# A minibinder against the helix and strand face of an ArsR/SmtB regulator

The surface covered by this binder is a helix of a bacterial ArsR/SmtB family metalloregulatory transcription factor, together with the neighbouring pair of strands and the start of another helix. The structures and binding effects described here all came from computation, and none was measured at the bench.

Target sequence: MTPDIFKLHASFCGIFSSDIRLHIMWLLAEEEKTVTELANALNITVANVSQHLSIMRSLGAVSSRREGRVIYYHIANQKFYQGAQLIREGLLEEMEKRLNAVHLEQKITEDETEVEHEQKEILAD

Starting binder, 63 residues: SEEFLKELEEILKNYGIDKDDFIKFMKGGSKETAKWFVEQLKKNPEFMAEELKDQIDEYLAEQ

Predicted complex (target, then binder):
């Protein structure tokens, strides 16, 4: 039985639909962390972090290892973080393009207004 | 609320999870988060029971 890759991919991308899970991904890119360390860094409850980590682990985005009574989480594959970084880069580039277009339109309008104002001053005797 | 708490207690007991430990683990957490864990224990019990036990044990060991 061959899995439907688009359904699998779409299901996995549910990871990216939460600002908390994206933040967890960035924190884990620095080094592996415990639930308590993540809860402190995000200033949310342990239960809430645990909920998000369970979602991420069930989809294969993070893995865990036990060291005594302590559980450390890490990104299961660096390509997941690299992909999230590329998506963020694309988002920021598109936002910058829109801001530049707005600023250009404002500058053109200001220049046209300034030229029109100067013409009125010259013709006004 | 009484019905949810009864369901919560029953499902936690079924998977060997101490109710008081779960309540400590949930401290400050939302009702929606608690309902999510109950729902996952029903839908995917083998994964979720192991995961939740591990998370609770680690939390309690760190106090």
């Amino acid at each position: 039985m061959t899995p439907d890759i688009f359904k699998l991919h779409a299901s996995f991308c549910g990871i990216f639909s939460s600002d908390i899970r994206l933040h967890i991904m960035w924190l884990l890119a620095e080094e592996e962390k415990t639930v308590t360390e993540l809860a402190n860094a995000l200033n949310i409850t342990v239960a809430n972090v645990s909920q998000h980590l369970s979602i991420m682990r069930s989809l294969g985005a993070v893995s865990s290892r036990r060291e005594g009574r302590v559980i450390y989480y890490h990104i299961a594959n660096q390509k997941f973080y690299q992909g999230a970084q590329l998506i963020r880069e694309g988002l920021l580039e598109e936002m910058e393009k829109r801001l530049n277009a707005v600023h250009l339109e404002q500058k053109i309008t200001e220049d046209e207004t300034e030229v029109e104002h100067e013409q009125k001053e010259i013709l006004a005797d | 609320s009484e019905e949810f708490l009864k369901e919560l207690e029953e499902i936690l007991k079924n998977y060997g999870i101490d109710k008081d430990d779960f309540i400590k683990f949930m401290k400050g957490g939302s009702k929606e988060t608690a309902k999510w864990f109950v729902e996952q224990l029903k839908k995917n019990p083998e994964f979720m029971a192991e995961e939740l036990k591990d998370q609770i044990d680690e939390y309690l060991a760190e106090q």

The binder's second and third helices lay against the target helix that carries Val46, Ala47, Ser50 and Gln51. Its fourth helix ran from target Ser54 and Arg57 across to Arg66, Ile71 and Thr36. Each step was made on the template, meaning the best design up to that point, and judged against it.

## The fourth helix and its neighbours

The first step combined Phe47Tyr and Glu51Arg. Binder Phe47 had rested against target Arg57 and Ser58, while Glu51 hydrogen-bonded to target Ser54 and formed a salt bridge with Arg57. The predicted outcome was a large loss of binding. The variant could not be placed reliably on the target. An arginine facing Arg57 would turn attraction into repulsion, although this pair could not apportion the blame.

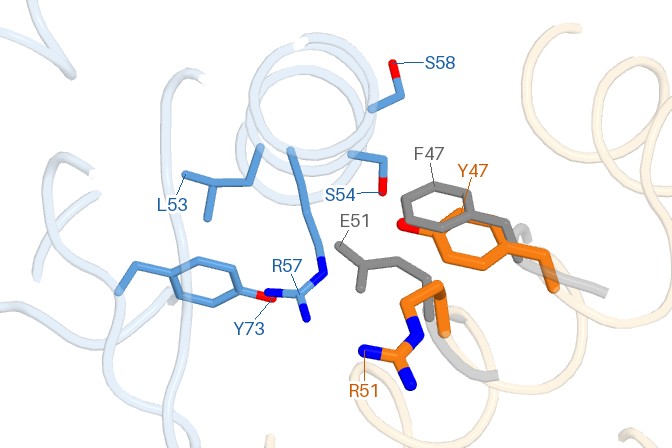
Phe47Tyr and Glu51Arg near target Ser54, Arg57 and Ser58, with old side chains in gray, new ones in orange and target residues in blue. Here and below, any dashes link polar atoms that lie close in one sampled model; the text follows the consensus of the predictions, so the two can differ.

Next came Phe25Ser with Glu58Ile. Binder Phe25 had covered target Val46, Ala47 and Ser50, and Glu58 had lain along target Val70 and Ile71. Grafting both onto the template loosened its predicted grip. Ser25 only grazed target Ala47, and Ile58 met target Val35 and Ile71. Binder Gln55 also lost its hydrogen bonds to target Ser50 and Ser54, and binder Tyr59 left Val46. Removing the ring plausibly uncovered a nonpolar patch, but either swap could have contributed.

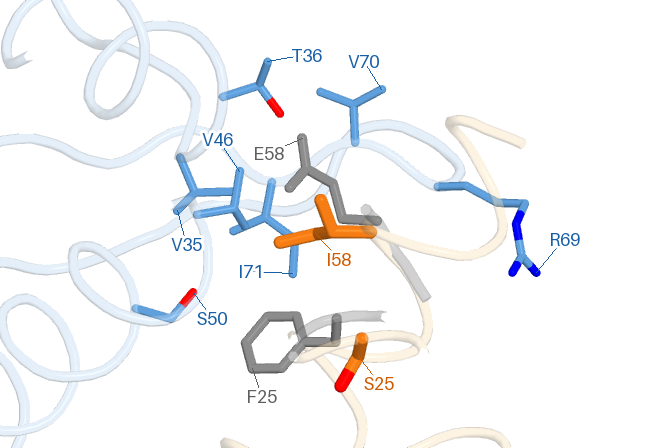
Phe25Ser and Glu58Ile with target Val35, Val46, Ser50, Val70 and Ile71.

Tyr59Lys replaced a binder ring that leaned on target Val46. When it was introduced, modelled binding weakened. The lysine still reached Val46, but binder Gln55 lost its bonds to target Ser50 and Ser54, and binder Glu58 came away from Ile71. A flexible chain probably supported this part of the helix less well than a broad ring.

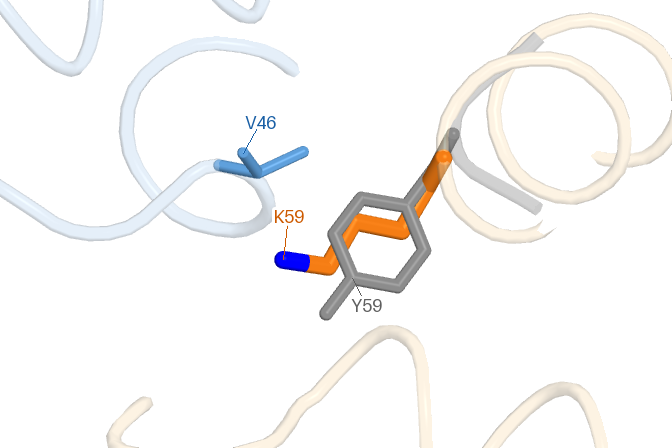
Tyr59Lys beside target Val46.

Gly29Lys altered the binder loop between the second and third helices, where the glycine had just brushed target Thr45. The modelling suggested much looser binding, and it yielded no dependable arrangement of the complex. A long, charged side chain may simply not fit where the loop approaches the target.

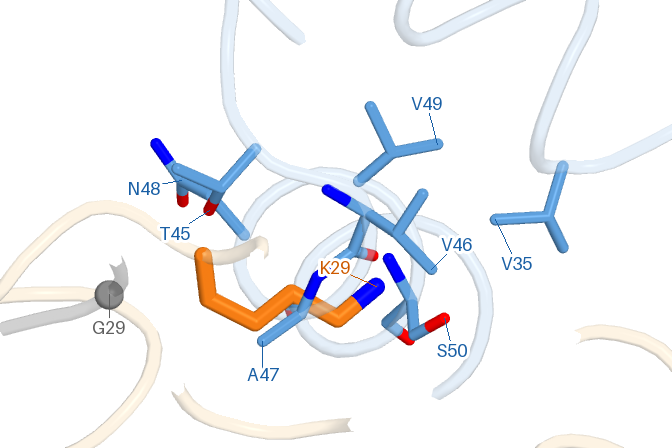
Gly29Lys laid onto the earlier design's pose, near target Thr45, Val46, Ala47 and Asn48.

## Along the target's strands

Ala61Val enlarged a residue near the binder's C-terminus that touched target Arg69, in the loop between the strands. The swap was predicted to preserve affinity. Valine made the same contact, so its extra bulk apparently found nothing useful at this edge. The template kept alanine.

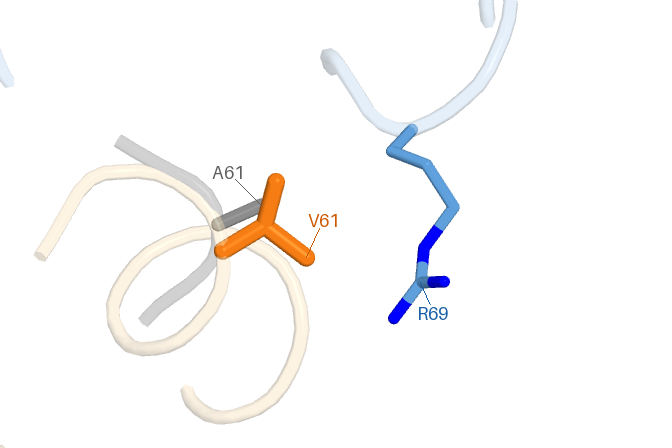
Ala61Val beside target Arg69.

Glu58Lys reversed the charge of the binder residue lying along target Val70 and Ile71. In this variant, computed recognition of the target was far poorer, and its position on the target was uncertain. With target Arg66 and Arg69 nearby, a positive side chain was probably repelled.

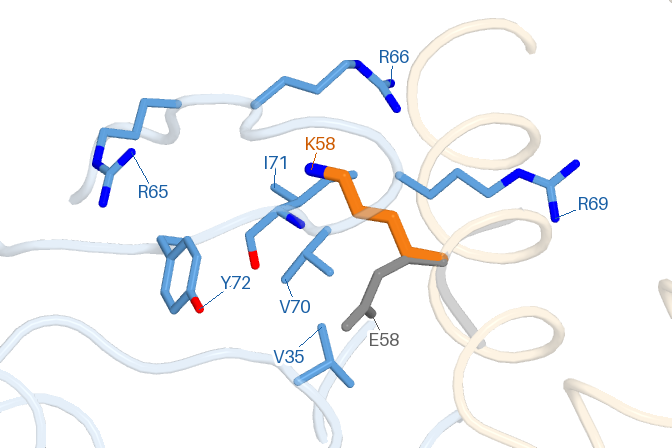
Glu58Lys laid onto the earlier design's pose, among target Arg66, Arg69, Val70 and Ile71.

## Around target Arg57 and Thr45

Phe47Tyr was then tried alone, adding a hydroxyl to the binder ring that sat against target Arg57 and Ser58. The predicted result was a loss of binding. Tyrosine hydrogen-bonded to Arg57 but left Ser58. Binder Glu62 gained packing against target Thr36, while Gln55 lost its bonds to target Ser50 and Ser54, and Ala61 left target Arg69. Accommodating the hydroxyl seems to have shifted the fourth helix. The loss was smaller than in the first step, suggesting that Glu51Arg had added a penalty there.

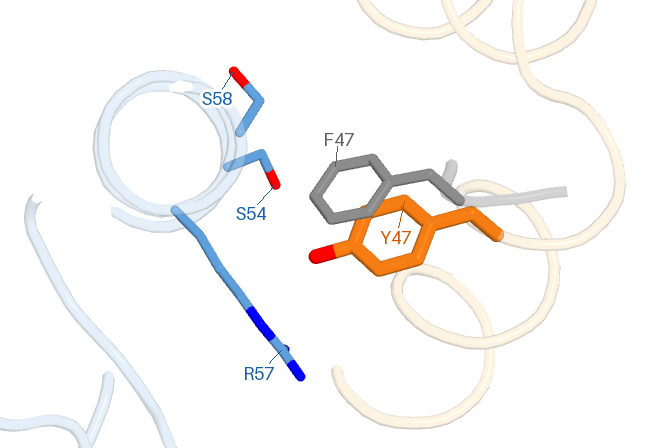
Phe47Tyr with target Ser54, Arg57 and Ser58.

Gly28His changed the binder's other loop glycine, which also made only glancing contact with target Thr45. Putting it into the template loosened the modelled grip. Histidine grazed Thr45 just as lightly, so the contacts did not explain the result. The loop may need a backbone shape that glycine adopts more easily.

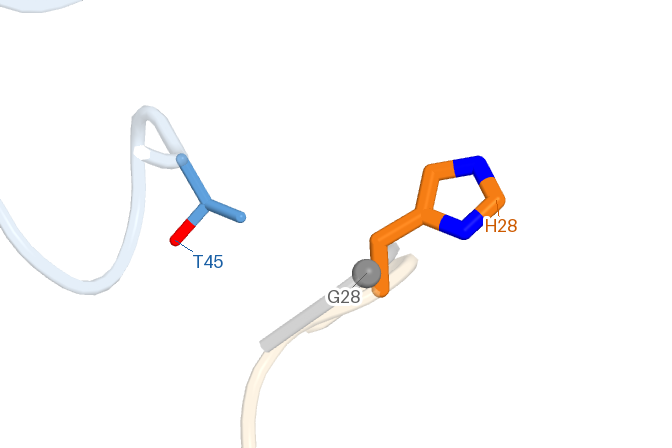
Gly28His near target Thr45.

## The target's backbone at Ile71 and Gln51

Glu58Asp shortened the binder's acidic side chain beside target Val70 and Ile71 by one methylene. With this swap, predicted binding improved, and the variant became the template. Aspartate gave up Val70 but stayed against Ile71 and hydrogen-bonded to its backbone. The shorter chain probably held the carboxylate at the right distance from the strand, keeping the negative charge with less flexibility to lose on binding.

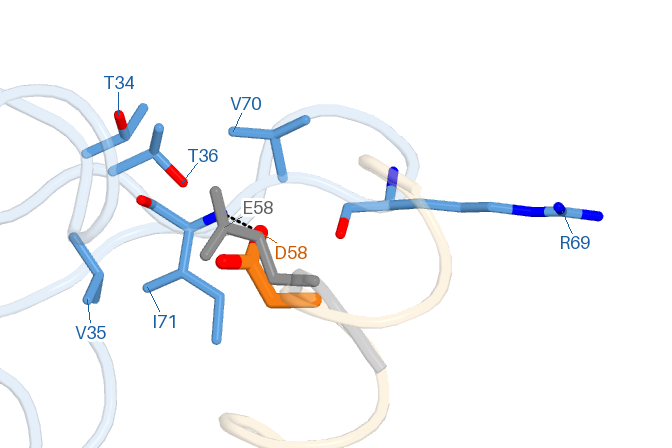
Glu58Asp with target Val35, Thr36, Val70 and Ile71.

Phe37Tyr added a hydroxyl in the binder's third helix, on a ring that had contacted target Ser50 and Gln51. The modelled complex indicated tighter binding, and this swap too was carried forward. Tyrosine no longer lay against Ser50, but it kept Gln51 and formed a hydrogen bond to that residue's backbone. Here the hydroxyl apparently found a partner without disturbing the rest of the interface.

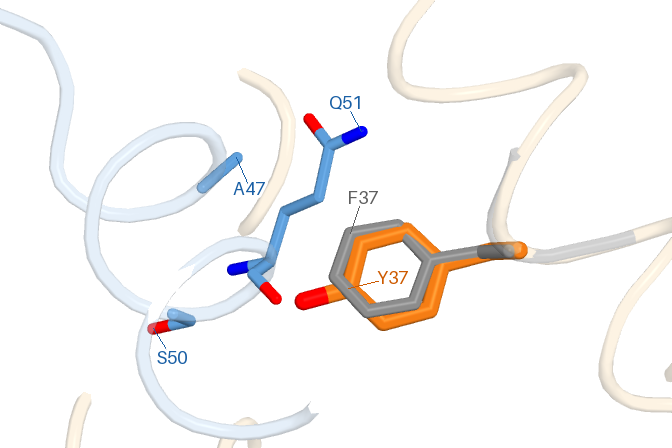
Phe37Tyr against target Ala47, Ser50 and Gln51.

## Ring positions across the interface

Phe25Tyr made the same chemical change in the binder ring covering target Val46, Ala47 and Ser50. It was predicted to reduce affinity sharply, and no trustworthy bound model emerged. In this snug, largely nonpolar spot, the hydroxyl may have clashed or been buried without a partner.

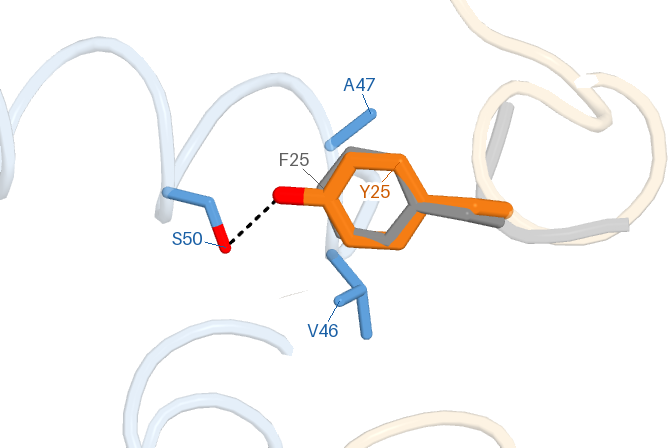
Phe25Tyr with target Val46, Ala47 and Ser50.

Asp54Trp and Asp58Tyr came together. Binder Asp54 had formed a salt bridge with target Arg66, and Asp58 had held the backbone of target Ile71. Predicted recognition was poorer in this variant. Trp54 lay against target Arg66 and Ile71, while Tyr58 spread over target Val35, Thr36, Val70 and Ile71 and hydrogen-bonded to Thr34 and Thr36. The broader contact apparently did not repay the loss of the salt bridge and the Ile71 backbone bond, though neither swap was tested alone.

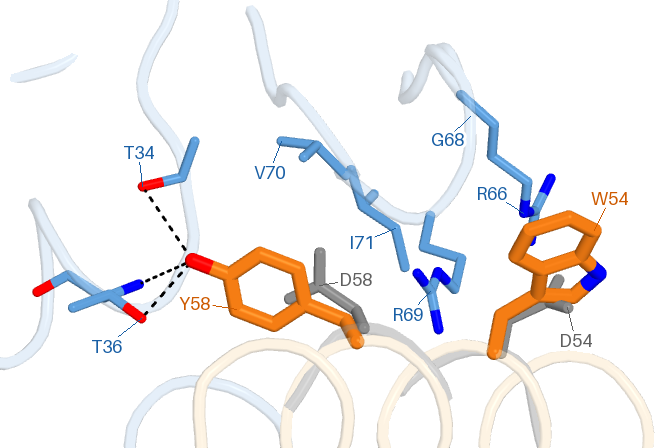
Asp54Trp and Asp58Tyr with target Thr34, Thr36, Arg66, Val70 and Ile71.

Phe47Met exchanged the binder ring beside target Arg57 and Ser58 for a flexible nonpolar chain. The computed outcome was a large loss of binding. Methionine made no lasting contact with the target, and binder Gln55 lost its bond to target Ser54, although binder Tyr37 gained one to the Ala47 backbone. Taken with the tyrosine result, this suggested that the site prefers a flat ring without a polar tip.

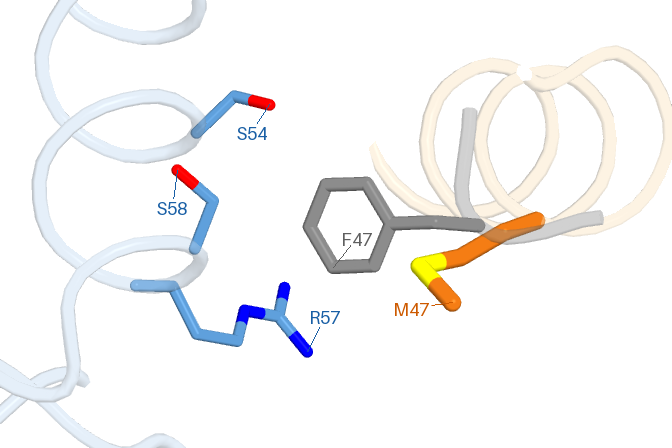
Phe47Met with target Ser54, Arg57 and Ser58.

## The second helix and the polar centre

Ile23Asp put a charge in the binder's second helix, at a position that did not engage the target. Adding it left the predicted grip essentially unchanged. Aspartate was equally out of contact, which probably explains the indifference, and the template kept isoleucine.

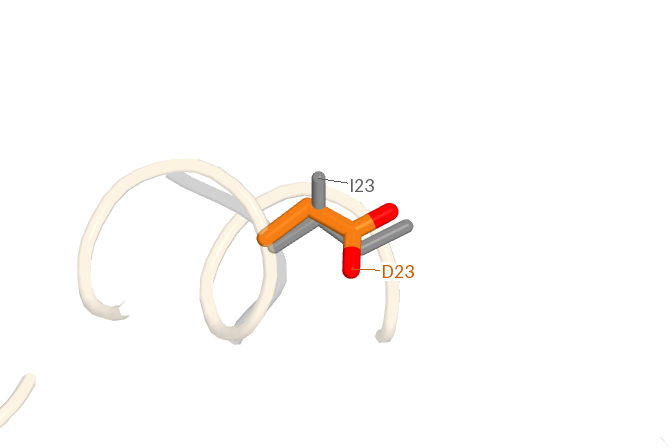
Ile23Asp, with no target residue close enough to be drawn.

Gln55Arg changed a central binder residue that nestled against target Ser50 and hydrogen-bonded to its backbone and to Ser54. Once it was introduced, modelled binding weakened greatly. Arginine kept those bonds and also bonded to target Tyr73, and binder Tyr37 reached the Ala47 backbone. However, binder Asp58 lost its hold on target Ile71 entirely, and binder Thr33 no longer packed against Gln51. The longer side chain probably wedged the surfaces apart.

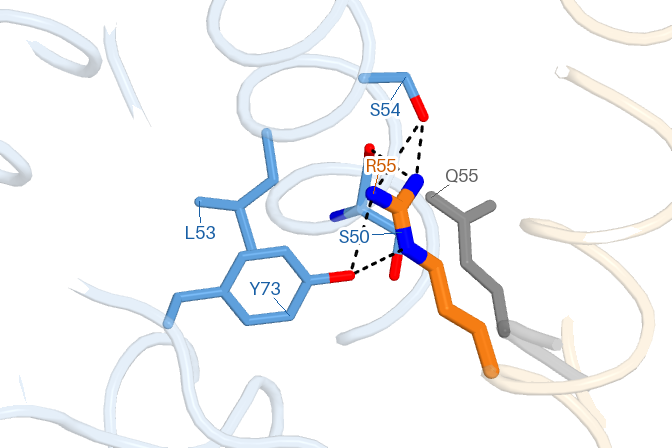
Gln55Arg among target Ser50, Leu53, Ser54 and Tyr73.

Phe25Trp and Ala61Tyr enlarged both the binder residue over target Val46, Ala47 and Ser50 and the one beside target Arg69. The model pointed to much looser binding. Trp25 retained Ala47 and Ser50 but missed Val46, and Tyr61 still touched Arg69. Binder Met26 left target Ala47, Tyr37 bonded to that residue's backbone, and Gln55 traded its original bonds for ones to the target's Ser50 and Tyr73 side chains. Crowding at position 25 would fit the Phe25Tyr result, but Tyr61 could not be excluded.

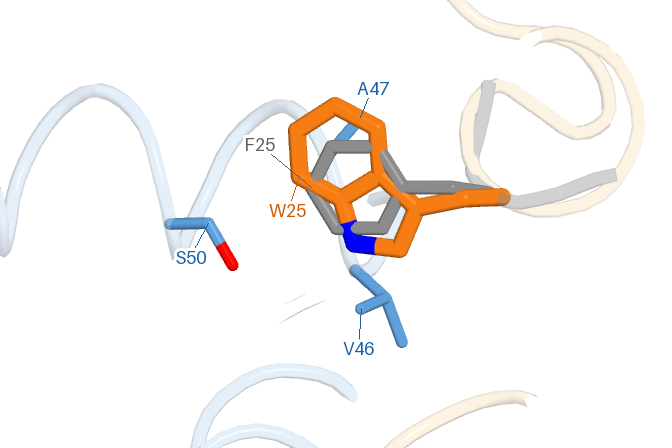
Phe25Trp with target Val46, Ala47 and Ser50.

Glu51Gln removed the charge from the binder residue that touched target Ser54 and Arg57, hydrogen-bonding to the first and salt-bridging the second. It was predicted to reduce affinity. Glutamine hydrogen-bonded to both, and binder Tyr37 gained a bond to the target's Ala47 backbone, but the salt bridge was gone. Since the two side chains are nearly the same shape, the charge itself probably mattered.

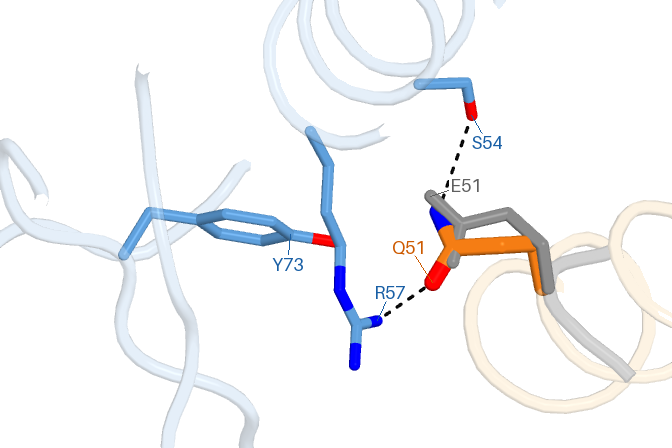
Glu51Gln with target Ser54, Arg57 and Tyr73.

## The first helix and the glycine loop

Leu5Glu was paired with Gly29Ala. Binder Leu5, in the first helix, had no persistent contact with the target, and Gly29 had skimmed target Thr45. In this variant, predicted recognition was better, and both swaps were kept. Glu5 remained away from the target, while Ala29 lightly touched both Thr45 and Ala47. A methyl group might fit where lysine had not, or steady the loop, and the added acid might suit an arginine-rich surface. These faint contacts did not settle which swap helped.

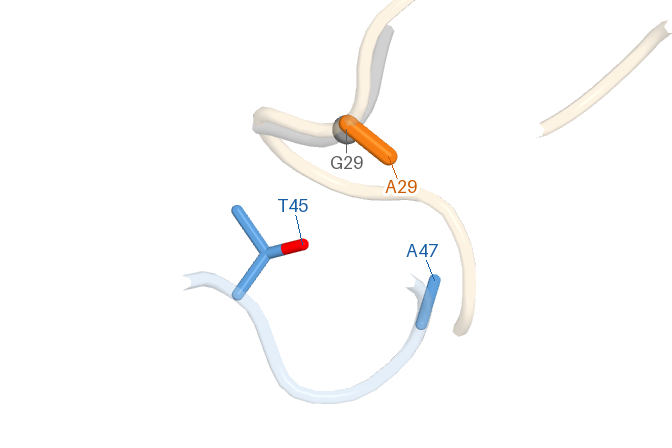
Gly29Ala near target Thr45 and Ala47.

## What this surface wants from a binder

That design was the best overall, carrying Leu5Glu, Gly29Ala, Phe37Tyr and Glu58Asp. It was predicted to bind far better than the starting binder, and its interface was modelled with confidence.

Final binder: SEEFEKELEEILKNYGIDKDDFIKFMKGASKETAKWYVEQLKKNPEFMAEELKDQIDDYLAEQ

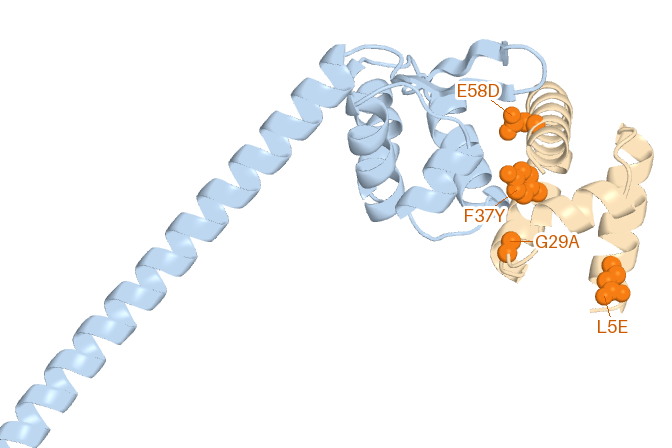
The whole final complex, with the target in pale blue, the binder in pale orange and side chains that differ from the start as orange spheres.

Along the target's helix, the predictions favor closely fitted aromatic residues: binder Phe25 over Val46 and Ala47, Tyr59 beside Val46, and Phe47 against Arg57 and Ser58. A ring hydroxyl was favored at binder position 37, where it reached the backbone of target Gln51, but not at 25 or 47. Binder Met26, Thr33, Trp36 and Glu62 also contributed contacts, though they were never varied.

The polar part of the surface favors acids and side chains of the right length. Binder Glu51 paired with target Arg57, Asp54 with target Arg66, and the short Asp58 with the backbone of target Ile71, while neutral Gln55 linked target Ser50 and Ser54. The binder's loop did best with small residues, Gly28 and Ala29, whereas positions 23 and 61 each tolerated a swap without gain.

The predictions argue against positive charge along the binder's fourth helix, bulk in the glycine loop, and larger side chains that make new contacts at the expense of existing salt bridges and backbone hydrogen bonds.